The target is an ABM domain-containing protein from Streptomyces.

Target sequence: MPFTEVVTFRLREGVRTEDFLAAAFRMDREFQPTQPGYLPGSRRTLRSPDGTWMISVDWETVQDSENSQAAFADAGEITEAYLGAMDPDSARIETWELFIPPAQ

Starting binder sequence: MEETREFVREEIEYLLENPDELGLSEPLRDFLEAIGENVDDIFEGGSASGMFVLLILKVMYYIFKRNGMDELADEVEEQIRALREAMREAR

All structures and binding outcomes described here are computed predictions, and none comes from an experiment.

The first variant changes the binder by D to Q at position 30, F to Y at 31, A to S at 48 and S to E at 49. In helix 2, D30 forms a salt bridge with target R12, and F31 rests on target L83 and P88. In helix 3, A48 grazes target D89 and A91, while S49 hydrogen-bonds to the backbone of target I93. Predicted binding is far weaker. No reliable pose emerges to show which change is responsible, and the starting design remains the incumbent, the best design so far.

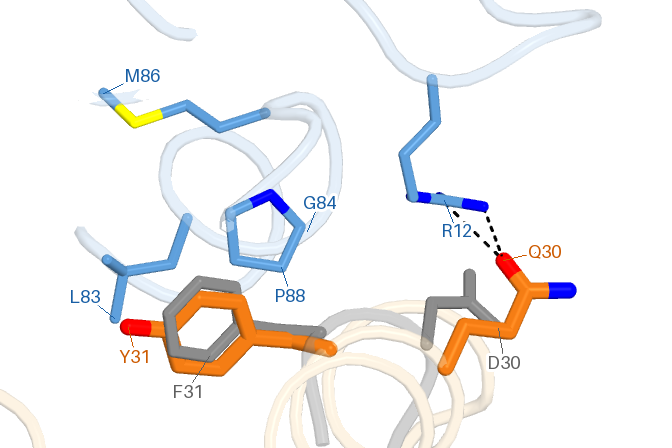
F to Y at 31 and D to Q at 30 near target R12, L83 and P88, with old side chains gray, new ones orange and target residues blue. Here and below, any dashes link polar atoms that lie close in one sampled model; the description keeps to bonds found in a majority of the models.

The next variant has P to L at position 27, I to H at 42, A to W at 48 and L to T at 55. Binder P27 meets target A81, I42 meets target P88, and L55 lies against target F72 and I93. This is expected to be a much weaker binder, and its placement is uncertain. Polar replacements at 42 and 55 may spoil hydrophobic contacts, or tryptophan may crowd position 48.

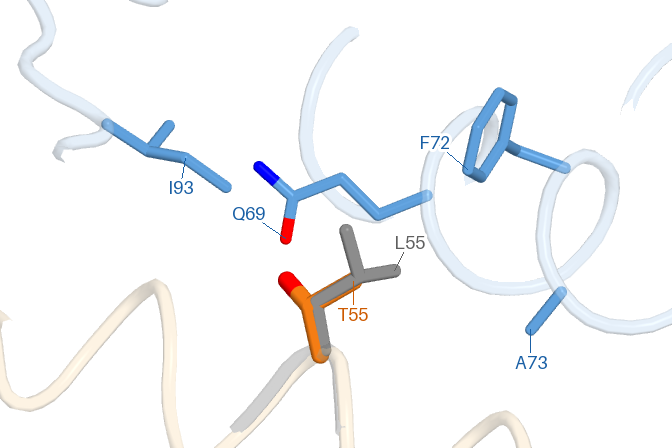
L to T at 55, overlaid on the incumbent's pose, with target Q69, F72, A73 and I93.

Another variant combines S to N at position 25, F to H at 31, F to D at 52 and L to I at 55. Binder S25, in a loop, hydrogen-bonds to target E80, and F52 of helix 3 covers target P88, A91 and I93. Predicted binding falls sharply, with no dependable pose. Aspartate at 52 is a natural suspect, since burying a charge against nonpolar groups is costly.

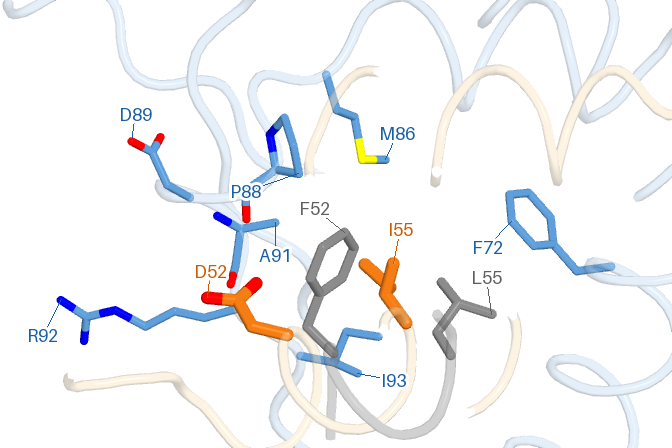
F to D at 52 and L to I at 55, overlaid on the incumbent's pose, near target F72, P88, A91 and I93.

S to K at position 25 is then paired with M to L at 51, where the helix 3 methionine leans on target I93. The pair is expected to bind far more weakly, and the model cannot place it with confidence. Lysine might seem a good partner for target E80, but perhaps it cannot reproduce serine's short hydrogen bond. Branched leucine may also fit less well than flexible methionine.

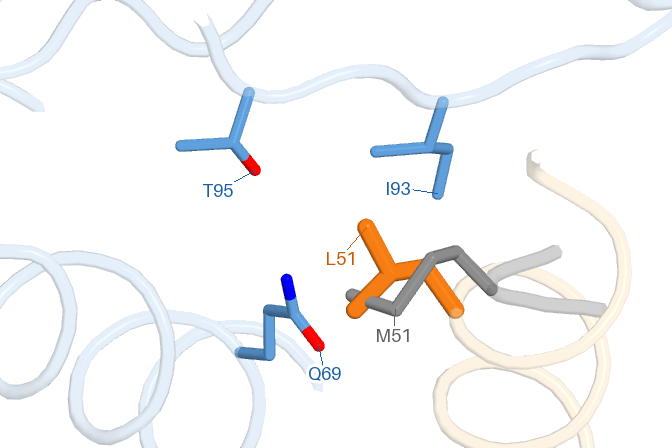
M to L at 51, with target Q69, I93 and T95.

D to G at position 30 and S to A at 49 remove the side chains that bond to target R12 and the target I93 backbone. Predicted binding is stronger, and this variant becomes the incumbent. Binder G30 only brushes target R12, while A49 keeps the contact with target R92. Binder A48 now touches R92 too and forms a backbone-to-backbone hydrogen bond with target I93, and binder F31 reaches target G84. Helix 3 may be settling closer to the target's strand, though neither change is tested alone.

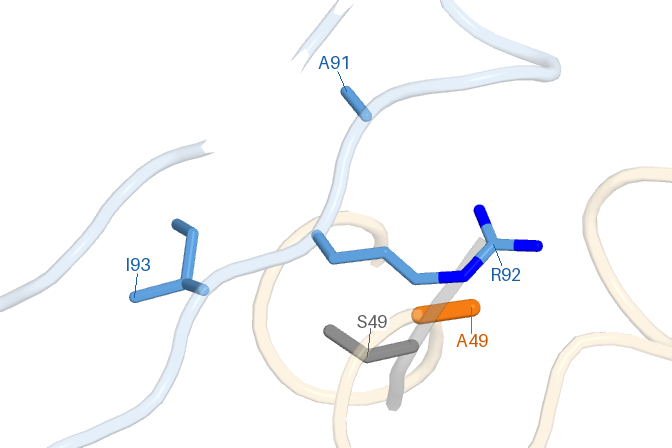
S to A at 49, with target A91, R92 and I93.

On this new incumbent come G to N at position 30, near target R12, and N to R at 38, where the helix 2 asparagine touches target D89. The result is expected to be a weaker binder and is set aside. Binder R38 gains a salt bridge with target D89, but N30 still only skims target R12, and binder F31 loses target G84. An exposed ion pair may be worth too little to offset a looser fit nearby.

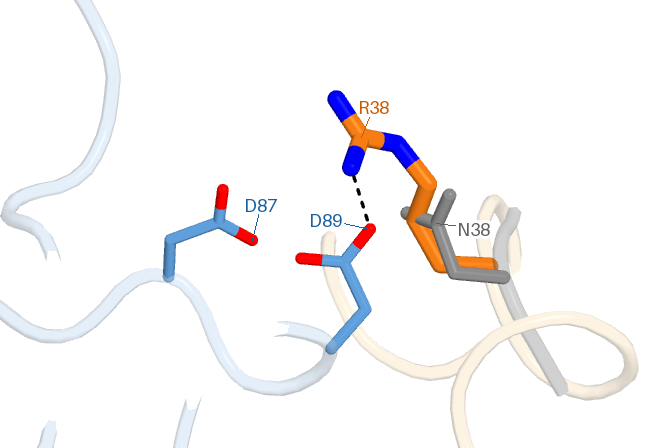
N to R at 38, with target D87 and D89.

A single change follows, D to S at position 41, where the helix 2 aspartate sits close to the like-charged target D89. Predicted binding is stronger, and the change is carried forward. Binder S41 hydrogen-bonds to target D89. The likely benefit is that a small, neutral donor replaces a repulsion with an attraction.

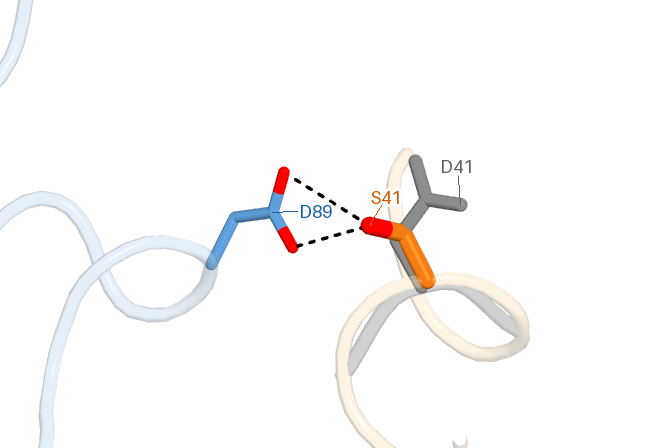
D to S at 41, with target D89.

The next variant has F to Y at position 31, F to L at 52, L to K at 55 and R to Q at 66. The binder's two phenylalanines share the target patch around L83 and P88, L55 touches target F72, and R66 forms a salt bridge with target E80. A far weaker binder is predicted, without a trustworthy pose. Disturbing the hydrophobic center while removing an ion pair probably costs too much.

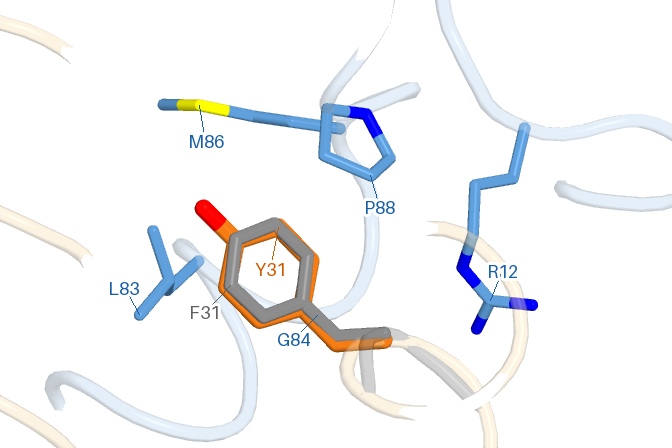
F to Y at 31, overlaid on the incumbent's pose, with target R12, L83, G84, M86 and P88.

F to Y at position 31 also appears with P to W at 27, A to Q at 48 and Y to D at 62. Binder P27 touches target A81, A48 lies along target R92 to E94, and Y62 of helix 3 rests on target A73 and D74. Predicted binding is much weaker, and the pose is unresolved. Aspartate at 62 could repel target D74, and the larger residues may not fit.

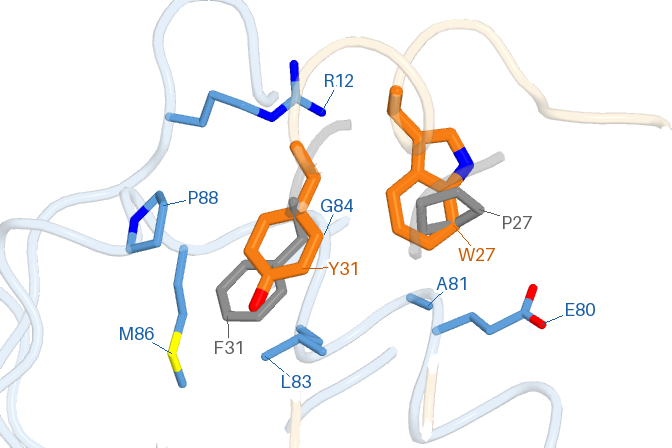
F to Y at 31 and P to W at 27, near target E80, A81, L83 and P88.

P to S at position 27 alone replaces the helix 2 proline that contacts target A81. Predicted binding is about the same, so the incumbent stays. Binder S27 makes only glancing contact with target R12, E80, A81 and G84, which suggests that the proline ring contributes little.

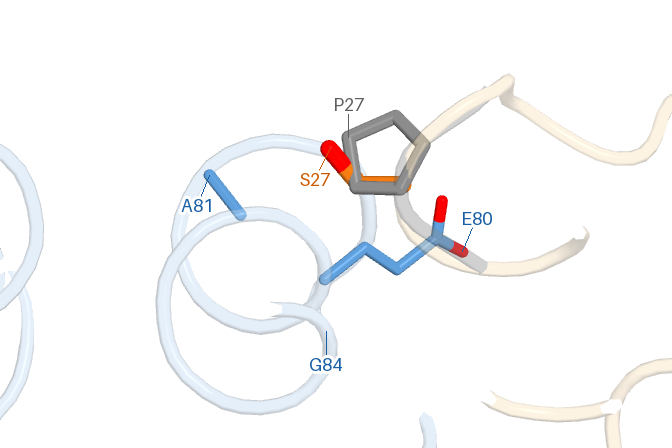
P to S at 27, with target E80, A81 and G84.

Another variant brings V to F at position 8, I to V at 12, I to T at 35 and M to R at 51. Binder V8 and I12, in helix 1, have no lasting target contact, whereas I35 touches target P88 and M51 touches target I93. It is expected to be a stronger binder and becomes the incumbent. T35 and R51 keep those partners, and F8 and V12 stay off the interface. Binder F31 gains target M86, and binder L55 gains target Q69. Arginine's long stem may stand in for methionine, and the helices may shift subtly, but no single change can be credited.

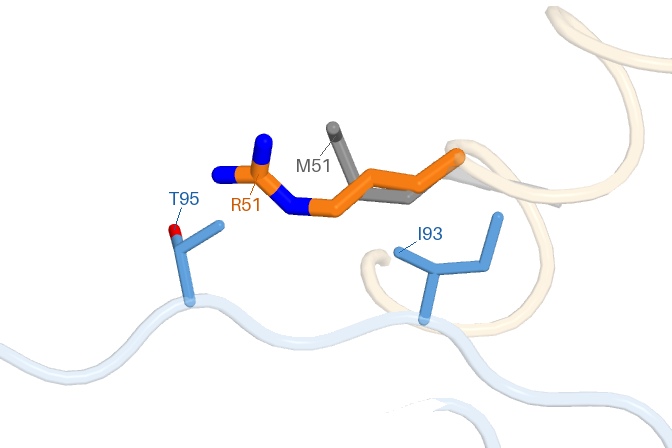
M to R at 51, with target I93 and T95.

Next are S to I at position 25, I to D at 42, A to Q at 48 and A to P at 49. Binder S25 bonds to target E80, I42 touches target P88 and D89, and both alanines lie against target R92. Predicted binding drops steeply, and no convincing pose is found. Isoleucine cannot supply serine's hydrogen bond, aspartate may repel target D89, and proline may distort the backbone beside the target strand.

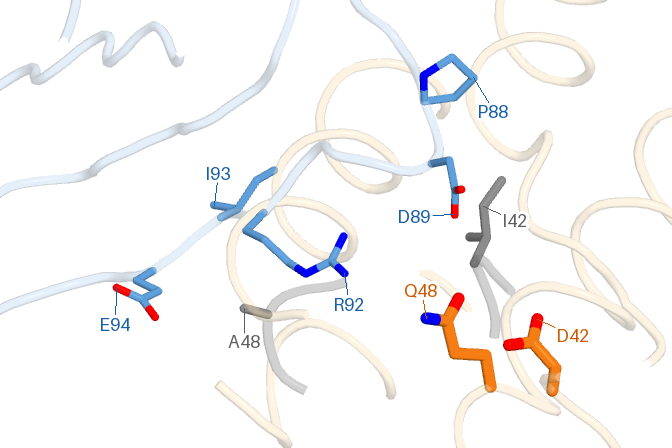
A to Q at 48 and I to D at 42, overlaid on the incumbent's pose, near target P88, D89, R92 and E94.

A further variant carries N to D at position 38, A to S at 48, Y to F at 62 and D to E at 70. Binder N38 touches target D89, A48 the target strand, and Y62 target A73 and D74, while binder D70 in helix 4 has no stable contact. Predicted binding is essentially unchanged, and the incumbent is retained. Binder S48 keeps the backbone hydrogen bond but loses target E94, F62 adds target A70, and D38 sits near the like charges of target D87 and D89. Each change may be mild, or gains and losses may cancel.

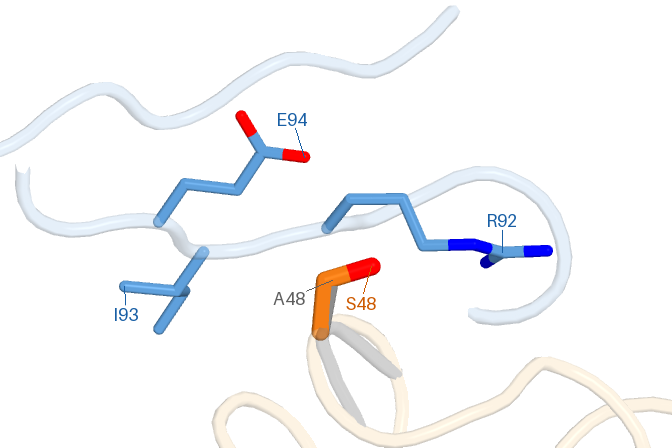
A to S at 48, with target R92, I93 and E94.

A to E at position 34, T to M at 35 and I to H at 42 alter helix 2 residues that all touch target P88, and they come with A to Q at 48. This is expected to be a much weaker binder. Binder E34 forms a salt bridge with target R12 but nears target D87, M35 stays on target P88, and H42 bonds to that proline's backbone. Binder I56 picks up target L83. However, Q48 lacks the backbone bond to target I93, and binder S41, A49 and F52 lose their links to target D89, R92 and M86, respectively. The added bulk probably displaces the binder from its close fit.

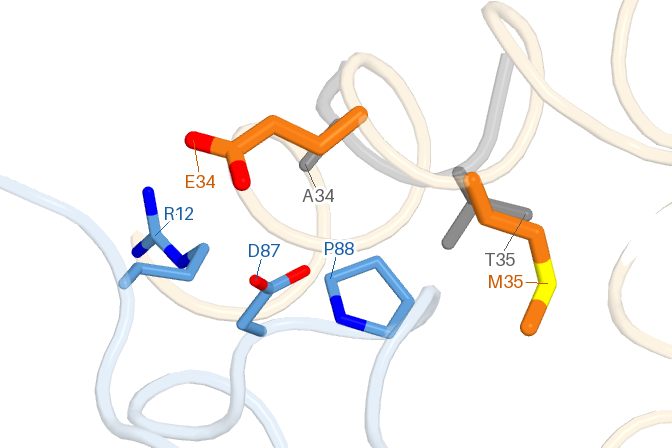
A to E at 34 and T to M at 35, with target R12, D87 and P88.

F to H at position 31 is combined with A to H at 48. Binder F31 lies over target L83, G84, M86 and P88, and A48 adjoins target R92 to E94. Predicted binding is far weaker. Yet both histidines keep the old contacts and add hydrogen bonds, H31 to the backbone of target L83 and M86, and H48 to that of target I93. Binder I56 also reaches target L83. The contacts do not explain the loss, although stripping water from polar rings may cost more than the new bonds repay.

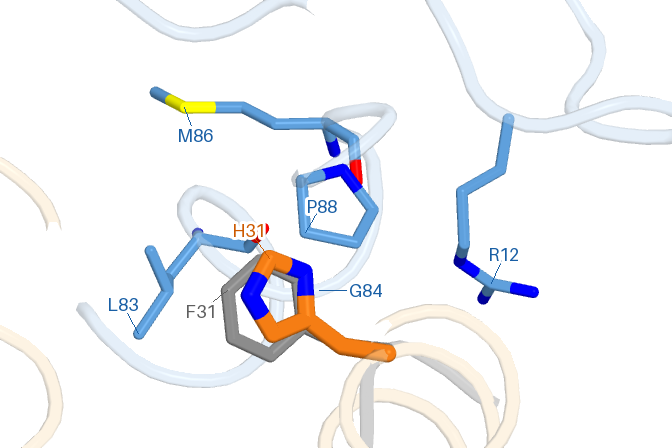
F to H at 31, with target R12, L83, G84, M86 and P88.

A to V at position 48 alone enlarges the binder alanine that touches target R92 and E94 and pairs its backbone with target I93. The variant is expected to be a weaker binder and is not kept. V48 retains only the R92 contact. Its branching close to the main chain likely prevents the near approach that the backbone bond requires.

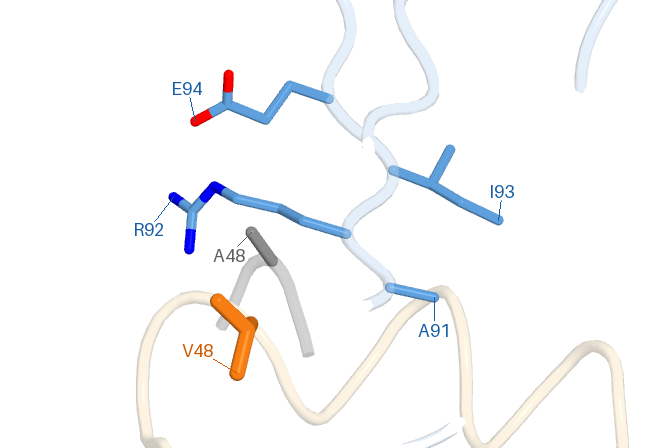
A to V at 48, with target A91, R92, I93 and E94.

The best design overall is therefore the incumbent, with F8, V12, G30, T35, S41, A49 and R51 as its differences from the start. Its interface is modelled with confidence, and its predicted binding is far stronger than the starting design's.

Final binder sequence: MEETREFFREEVEYLLENPDELGLSEPLRGFLEATGENVDSIFEGGSAAGRFVLLILKVMYYIFKRNGMDELADEVEEQIRALREAMREAR

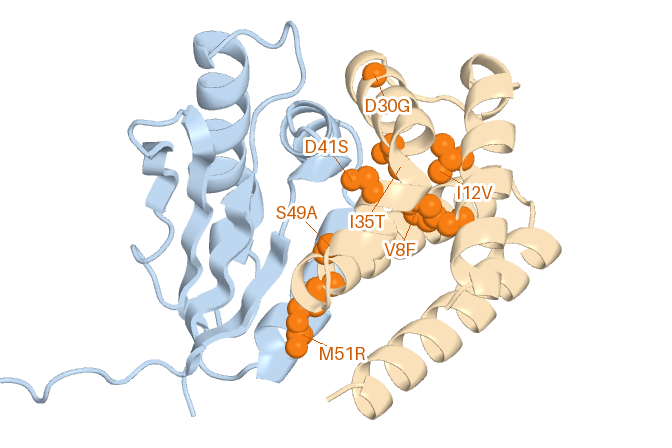
The whole final complex, with the target pale blue, the binder pale orange and side chains that differ from the start as orange spheres.

The predictions favor a hydrophobic center, with binder F31 and F52 covering the target patch around L83, M86 and P88, I42 beside P88, and L55 against target F72. Around it, binder S25 and R66 engage target E80, and an aromatic ring at binder position 62 covers target A73 and D74. Most of these were changed only in groups, so their individual importance is inferred.

Along target R92 to E94, the predictions favor small residues at binder positions 48 and 49, with room for a backbone hydrogen bond to target I93, and a long side chain at 51. Facing target D89, binder position 41 does better with serine than with aspartate. The changes to avoid appear to be bulk or branching at 48, polar replacements for the central phenylalanines, and new salt bridges or hydrogen bonds gained at the expense of close packing.